# Mutating a nanobody against a Leucobacter helix-turn-helix regulator

The starting design was a nanobody (VHH) modelled against a helix-turn-helix transcriptional regulator from Leucobacter, where it sat across helices and adjoining loops.

Target sequence: MTKTKSVAAIEIGRRIREARQKLGISREDLSELSEMETTSIGRIERGESSPAVQSIVRLAFALETDPGQFISGITPDAYAPPSHQLKVRDLIRQRREQFGNGG

Starting nanobody: QVQLVESGGGLVQAGGSLRLSCAASGSKRVFRIMGWYRQAPGKERELVAAITLGGITEYADSVKGRFTISRDNAKNTVYLQMNSLKPEDTAVYYCNFIRRGLDYSPDSPDSYWGKGTPVTVSS

Structure prediction before any mutation:
């Protein structure tokens, strides 16, 4: 079934969808240009799948976009578990950083 | 199965303007590269202008600043706005569409050609 969406997957998908929409082409058109299945493109655009590097390269080439733009500024913490999966220890650490040790 | 239909050619006085159009018909396909070539009598066919799906353009030096290529992706149509026309621009103009190619070569395996539209620029 669908993997839990990360912030990273959502943002990458949003950028790919925006690039596609800027060109005025359908997901079916992008499927033809990239040689990827339309359903795979749909899942990527919705953040329901984390694209492999090969998929990012294929999509960027088809969309006439630098592949780095799809991942630019994304940091490892964008792959953190959803908030309902936070461990108690992570929550305690966040509180200490928020209240006690500024500077 | 893809047929390219050119229009907008004709006779015009030097200094005038023409707008060429070329539309793909038949099956609905996306085209990575659309372009215009021209061939004057006794000369080889030459690139005039090309445009990618994302709007990157290339122009022959002889037309730069005078001609503008554009495309409408929803209509699978390419346009060539030709201003400040000179007698040297007299030629048959051909549109060329490339479906998935990585280069602008007219010899690409995914290359499609129109029948040509004559343009005559009189003195």
């Amino acid at each position: 079934m669908t993997k839990t969406k990360s912030v990273a997957a959502i943002e990458i998908g949003r950028r790919i969808r925006e690039a596609r929409q800027k060109l005025g082409i359908s997901r079916e058109d992008l499927s033809e240009l990239s040689e990827m299945e339309t359903t795979s493109i749909g899942r990527i655009e919705r953040g329901e799948s984390s694209p492999a590097v090969q998929s990012i390269v294929r999509l960027a080439f088809a969309l006439e976009t630098d592949p780095g733009q799809f991942i630019s500024g994304i940091t490892p913490d964008a792959y953190a578990p959803p908030s309902h999966q936070l461990k108690v220890r992570d929550l305690i650490r966040q509180r200490r950083e928020q209240f006690g040790n500024g500077g | 199965q893809v047929q390219l239909v050119e229009s907008g050619g004709g006779l015009v006085q030097a200094g005038g303007s023409l707008r060429l159009s070329c539309a793909a018909s038949g099956s609905k396909r996306v085209f990575r590269i659309m372009g215009w070539y021209r061939q004057a009598p006794g000369k080889e066919r030459e690139l005039v202008a090309a445009i990618t799906l994302g709007g990157i353009t290339e122009y022959a030096d002889s037309v730069k600043g005078r001609f503008t290529i554009s495309r409408d992706n929803a209509k699978n149509t390419v346009y060539l706005q030709m201003n400040s026309l000179k007698p040297e621009d007299t030629a048959v103009y051909y549109c060329n569409f490339i479906r998935r190619g990585l280069d602008y070569s007219p010899d690409s395996p995914d290359s499609y050609w129109g029948k040509g539209t004559p343009v005559t620029v009189s003195s």

All structures and binding outcomes here were computed, and none was checked by experiment. Numbering is sequential along each chain and follows no antibody scheme.

In CDR1, Arg29 formed a salt bridge with target Glu32, Val30 rested against target Asp29 and Leu33, and Arg32 lay against target Phe61 and hydrogen-bonded to its backbone. In CDR2, Thr52 and the backbones of Leu53 and Gly54 hydrogen-bonded to target Glu64, while Leu53 also touched target Leu23 and Ile25. Framework Asn73 hydrogen-bonded to the backbone of target Leu23. In CDR3, Arg99 and Arg100 paired with target Glu32 and Glu35, respectively, and Leu102 leaned on target Phe61.

## p.Tyr104Trp

The CDR3 mutation p.Tyr104Trp left predicted binding about the same. Neither aromatic side chain made lasting contact with the target, so the starting design remained the current lead.

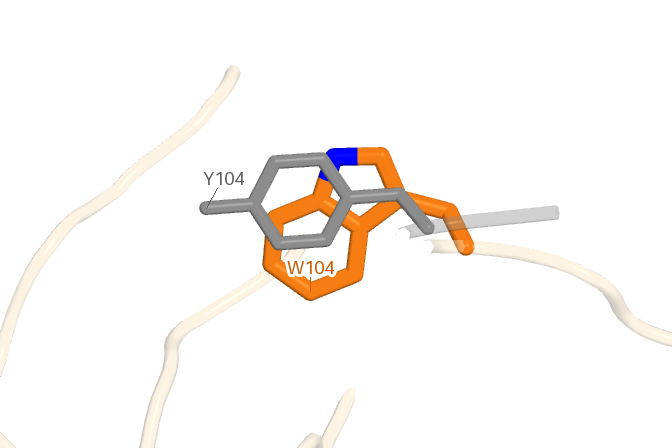
The p.Tyr104Trp site, with the old side chain gray and the new one orange; target residues, blue in close-ups, are too distant to appear. Each close-up shows one of several predicted models, with close polar atoms joined by dashes; only those that persist from model to model count as bonds in the text.

## p.Arg99Lys

With p.Arg99Lys in CDR3, computed binding hardly moved. Lysine kept the salt bridge to target Glu32 and lay against that residue, while binder Arg100 gained contact with target Leu33. One positive side chain apparently stood in for another, and the mutation was not kept.

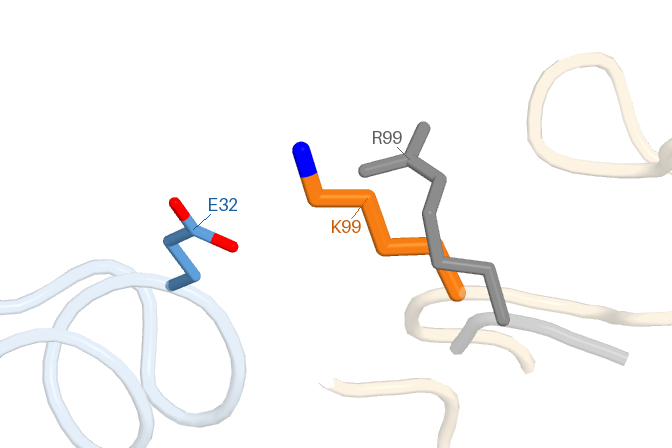
The p.Arg99Lys mutation beside target Glu32.

## p.Gly54Leu

The CDR2 mutant p.Gly54Leu was a poorer predicted binder and was dropped. The Gly54 backbone had hydrogen-bonded to target Glu64, but with leucine the nanobody could not be placed reliably. Glycine needs little room and allows unusual backbone angles, and either property may have mattered here.

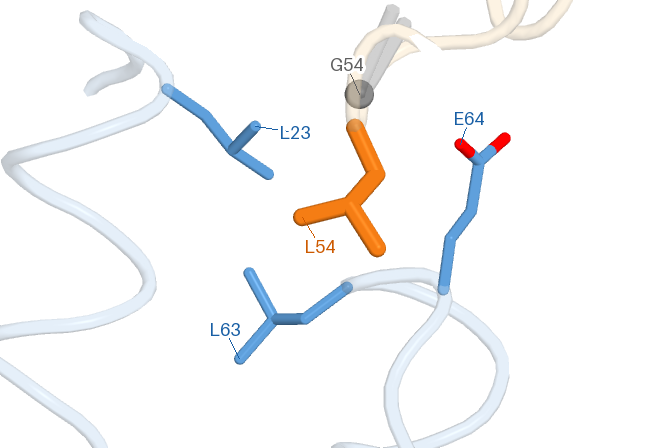
The p.Gly54Leu mutation with target Leu23, Leu63 and Glu64.

## p.Lys28Arg/p.Leu53Val

Predicted binding was stronger with p.Lys28Arg/p.Leu53Val, which became the current lead. In CDR1, Lys28 had lacked a steady partner, whereas Arg28 grazed target Asp29. In CDR2, valine gave up leucine's contacts with target Leu23 and Ile25 and its backbone hydrogen bond to Glu64, settling against target Leu33 and Glu64.

Elsewhere, binder Asn73 gained contact with target Ile25, binder Arg32 stopped resting on target Phe61, and binder Arg100 lost its salt bridge to target Glu35. The shorter valine may have let the interface settle differently, but neither mutation could be credited alone.

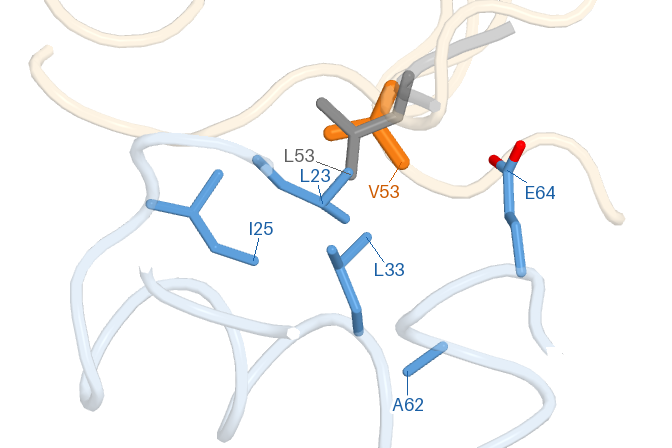
The p.Leu53Val mutation among target Leu23, Ile25, Leu33, Ala62 and Glu64.

## p.Val30Tyr

Computed binding went down sharply with p.Val30Tyr in CDR1. Valine had fitted against target Asp29 and Leu33, and the mutant had no dependable placement. A tyrosine ring was probably too bulky for this spot on the helix, and Val30 stayed.

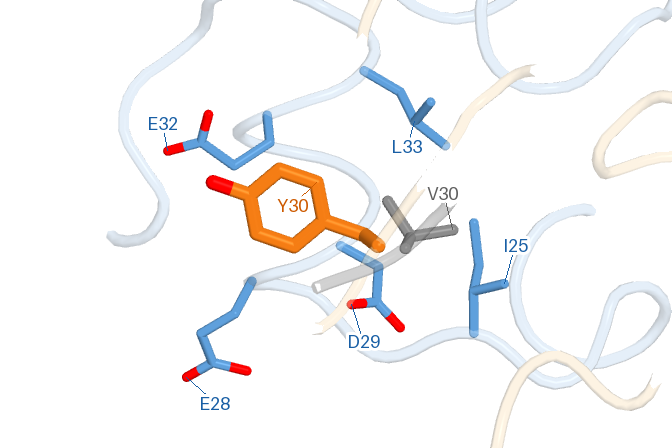
The p.Val30Tyr mutation with target Ile25, Glu28, Asp29, Glu32 and Leu33.

## p.Thr52Arg

The CDR2 mutation p.Thr52Arg gave a better predicted binder and was carried forward. Threonine had hydrogen-bonded to target Glu64, whereas arginine lay along that glutamate and formed a salt bridge with it. A long, positive side chain plausibly suited this acidic loop residue better than a short, neutral one. Binder Arg28 also gained a salt bridge to target Asp29, and binder Val30 reached target Glu32.

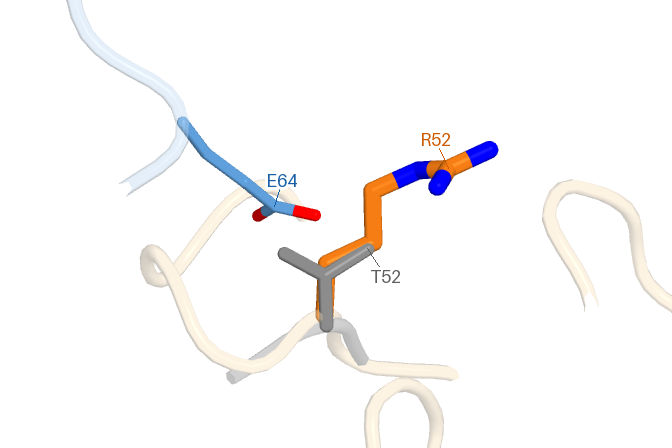
The p.Thr52Arg mutation beside target Glu64.

## p.Ile98Asn/p.Leu102Gly

Computed binding went up with the CDR3 mutant p.Ile98Asn/p.Leu102Gly, making it the current lead. Position 98 had no consistent target contact before or after, and glycine at 102 lost leucine's contact with target Phe61. The contacts did not explain the gain, and neither mutation was tried separately.

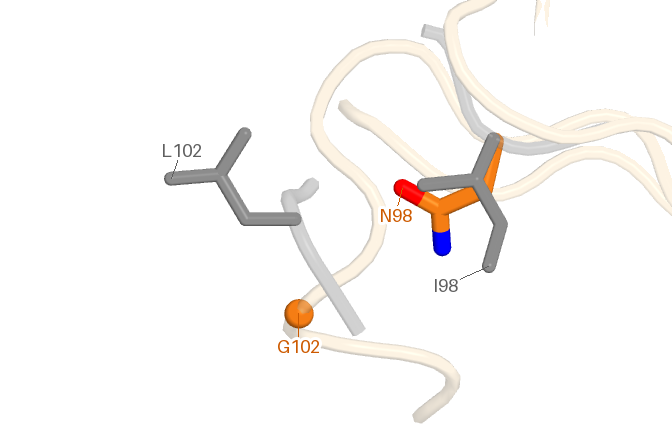
The p.Ile98Asn/p.Leu102Gly sites, with the old binder laid onto the new pose and no target residue near enough to draw.

## p.Arg32Phe/p.Val53Tyr

The mutant p.Arg32Phe/p.Val53Tyr was a far poorer predicted binder and was discarded. By this stage, Arg32 in CDR1 touched target Leu33 and hydrogen-bonded to its backbone, while Val53 in CDR2 met target Leu33 and Glu64. With both made aromatic, no convincing complex emerged. Crowding or the loss of arginine's hydrogen bond could have been responsible.

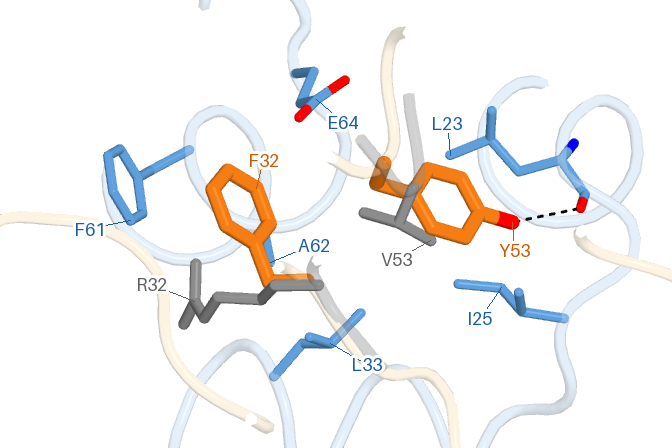
The p.Arg32Phe/p.Val53Tyr mutations with target Leu23, Ile25, Leu33, Phe61, Ala62 and Glu64.

## p.Arg28Leu/p.Gly54Lys

With p.Arg28Leu/p.Gly54Lys, predicted binding was much weaker, and the current lead stood. Binder Arg28 had paired with target Asp29, and the Gly54 backbone had bonded to target Glu64. The mutant's position on the target was uncertain. Removing the charge at 28 and adding a long side chain at 54 may both have hurt.

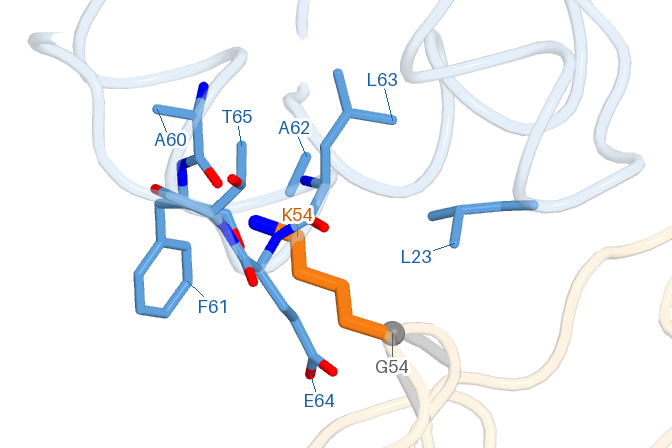
The p.Gly54Lys mutation, with the mutant laid onto the earlier design's pose, near target Leu23 and Ala60 through Thr65.

## p.Glu58Asn

The CDR2 mutation p.Glu58Asn made no appreciable difference to computed binding and was not adopted. Neither residue engaged the target steadily. Although the site was acidic, removing a negative charge outside the contact area brought no evident benefit.

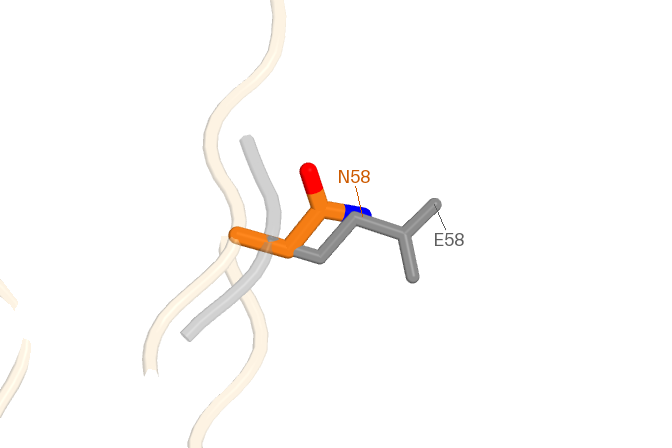
The p.Glu58Asn site, with no target residue close enough to show.

## p.Arg32Ser/p.Gly54Val

Computed binding fell steeply for p.Arg32Ser/p.Gly54Val, which was set aside. In the current lead, binder Arg32 held target Leu33 and binder Gly54 bonded to target Glu64, but the mutant found no well-defined fit. Serine may have been too short to replace arginine, and branched valine may have strained or crowded CDR2.

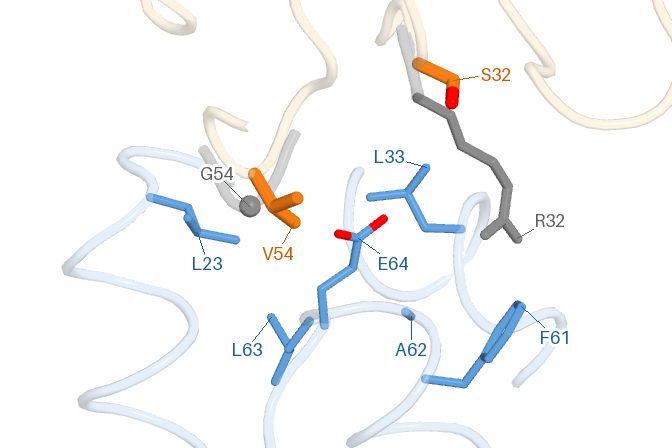
The p.Arg32Ser/p.Gly54Val mutations with target Leu23, Leu33 and Phe61 through Glu64.

## p.Arg28Lys/p.Gly54Pro

Combining p.Arg28Lys/p.Gly54Pro produced a much poorer predicted binder, so neither mutation was kept. No trustworthy arrangement replaced the one in which Arg28 paired with target Asp29 and Gly54 bonded to target Glu64. Lysine preserved the charge, whereas proline restricts the backbone and lacks an amide hydrogen to donate. Proline was therefore the likelier cause, though it was not isolated.

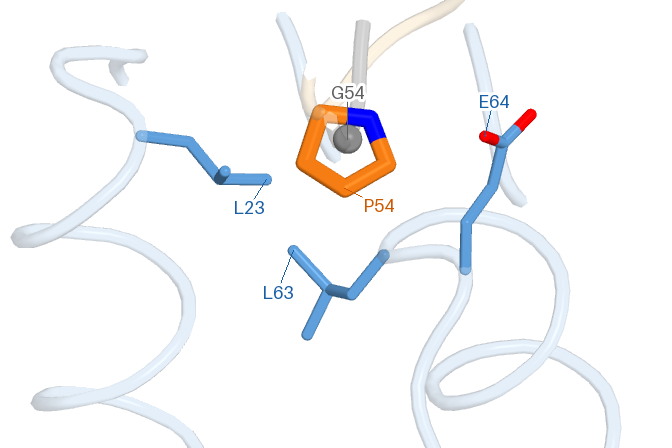
The p.Gly54Pro mutation near target Leu23, Leu63 and Glu64.

## p.Arg29Pro/p.Arg52Thr

Predicted binding was weaker for p.Arg29Pro/p.Arg52Thr, and both arginines stayed. Proline only brushed target Glu32, where Arg29 had made a salt bridge. Threonine went back to a hydrogen bond with target Glu64, giving up the salt bridge and packing of Arg52. Binder Arg28 also lost its bridge to target Asp29, so reduced charge pairing was a plausible explanation.

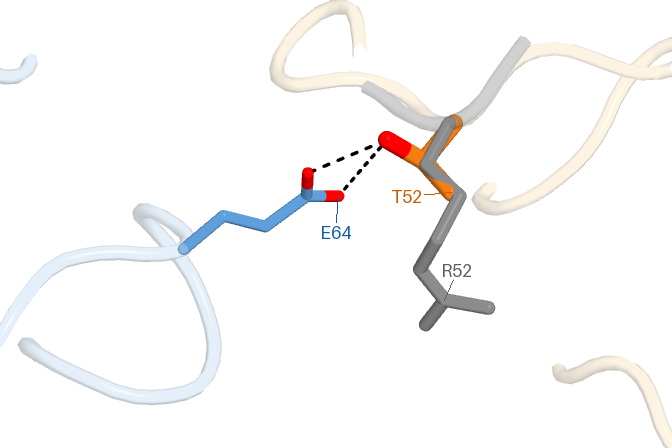
The p.Arg52Thr mutation beside target Glu64.

## p.Val30Ile

The mutant p.Val30Ile was about as good a predicted binder as the current lead, which kept valine. Isoleucine touched the same target residues: Asp29, Glu32 and Leu33. The position seemed to have room for a slightly larger aliphatic side chain, though not for the earlier tyrosine.

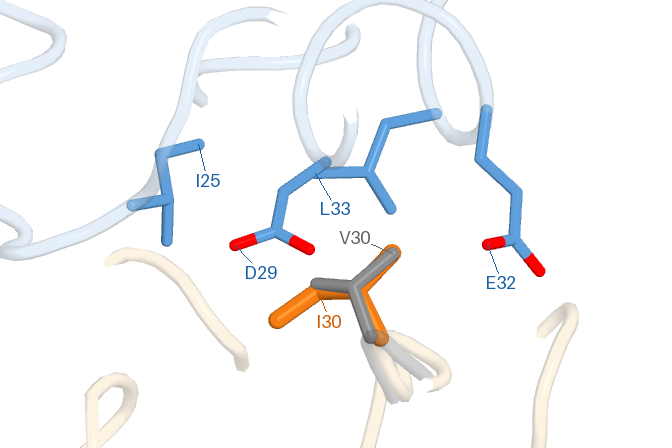
The p.Val30Ile mutation with target Ile25, Asp29, Glu32 and Leu33.

## p.Arg99Leu

With p.Arg99Leu in CDR3, predicted binding was stronger, and this mutant became the current lead. Arginine had formed a salt bridge with target Glu32, which leucine only skimmed, so the contacts did not account for the improvement. Binder Arg29 also paired with that glutamate, perhaps making a positive charge at 99, whether arginine or lysine, dispensable.

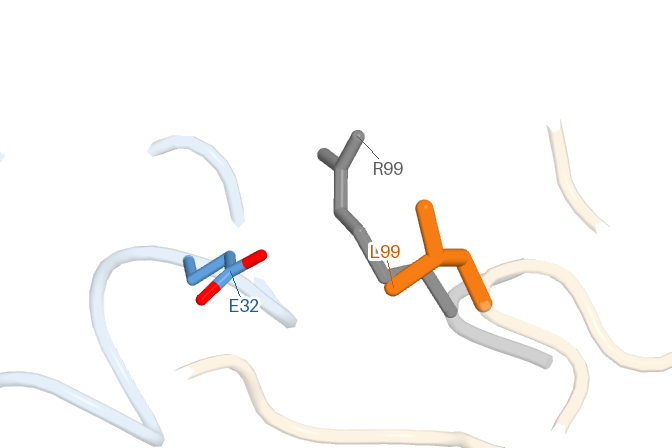
The p.Arg99Leu mutation next to target Glu32.

## p.Arg52Gly/p.Gly54Arg

The CDR2 swap p.Arg52Gly/p.Gly54Arg sent computed binding far down and was not retained. Both positions had engaged target Glu64, Arg52 through its side chain and Gly54 through its backbone. The mutant could not be positioned with confidence. Since the loop's net charge was unchanged, the placement of arginine and glycine appeared to be what mattered.

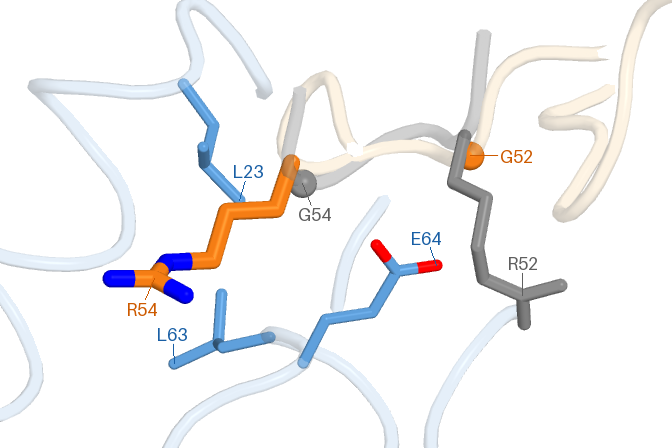
The p.Arg52Gly/p.Gly54Arg mutations with target Leu23, Leu63 and Glu64.

## p.Arg28Tyr

The CDR1 mutant p.Arg28Tyr was a far poorer predicted binder, leaving the current lead in place. Arginine's salt bridge to target Asp29 disappeared, and tyrosine found no stable contact. This single mutation suggested that a neutral ring could not substitute for a positive group reaching the aspartate.

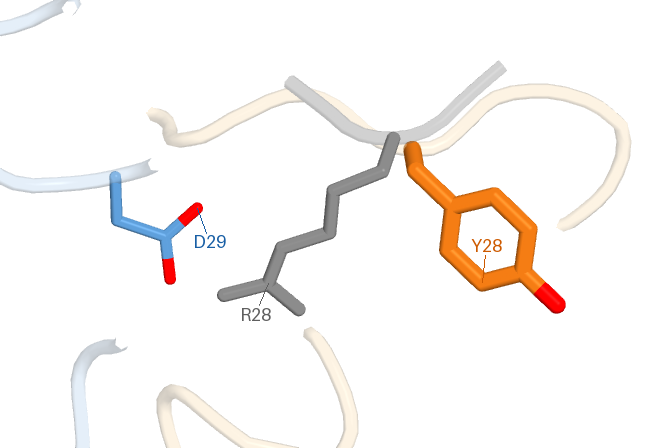
The p.Arg28Tyr mutation with target Asp29.

## p.Arg29Gly

Predicted binding was much weaker after p.Arg29Gly in CDR1, and the mutation was rejected. Arginine had lain against target Glu32 and formed a salt bridge with it, whereas glycine made only glancing contact with target Asp29 and Glu32. Binder Arg28 again lost its bridge to target Asp29, as in the mutant containing Pro29. Arg29 may thus have helped to position its neighbour.

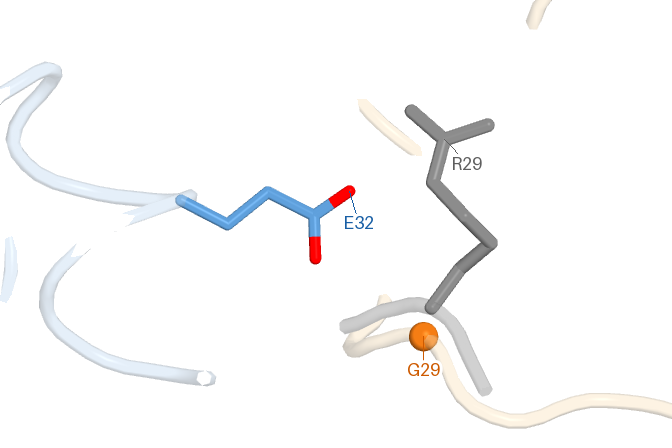
The p.Arg29Gly mutation beside target Glu32.

## The final design

The best design overall carried p.Lys28Arg/p.Thr52Arg/p.Leu53Val/p.Ile98Asn/p.Arg99Leu/p.Leu102Gly. It was a far better predicted binder than the starting design, with a confidently modelled interface.

Final nanobody: QVQLVESGGGLVQAGGSLRLSCAASGSRRVFRIMGWYRQAPGKERELVAAIRVGGITEYADSVKGRFTISRDNAKNTVYLQMNSLKPEDTAVYYCNFNLRGGDYSPDSPDSYWGKGTPVTVSS

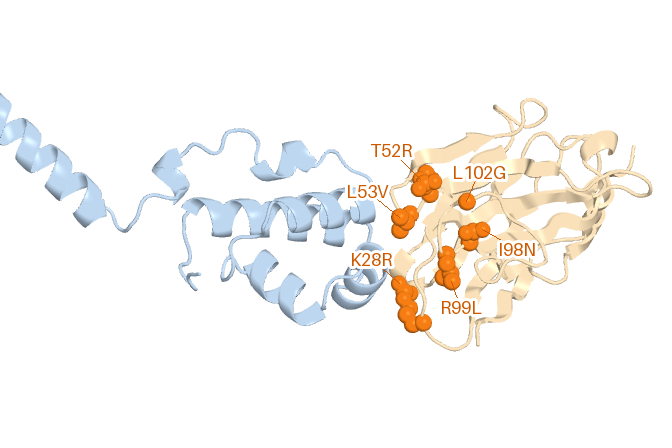
The whole final complex, with the target pale blue, the binder pale orange and the side chains that differ from the start as orange spheres.

## What this target wants from a binder

The predictions favored arginines facing the target's acidic residues: binder Arg28 with target Asp29, binder Arg29 with target Glu32, and binder Arg52 with target Glu64. They also favored compact aliphatic side chains nearby. Valine or isoleucine suited binder position 30, against target Asp29, Glu32 and Leu33, and the final Val30 added a backbone hydrogen bond to that Glu32. Valine served at 53, against target Glu64, though it arrived alongside another mutation.

Glycine was preferred at binder position 54, where its backbone bonded to target Glu64. Every mutant that replaced it fared worse, although only leucine was tried alone. Binder Arg32 touched target Leu33 and Phe61 and bonded to the Leu33 backbone, but its own contribution was never isolated. In the framework, Asn73 bonded to the backbone of target Leu23 and touched Ile25, while Ala74 made a backbone-to-backbone hydrogen bond with target Gly24.

CDR3 made no firm contact in the final model, and the predictions favored Leu99 and the Asn98/Gly102 pair for reasons the contacts left unclear. They argued against tyrosine at binder position 30, aromatic rings at 32 and 53 together, replacing Gly54, and giving up the arginines at 28, 29 and 52.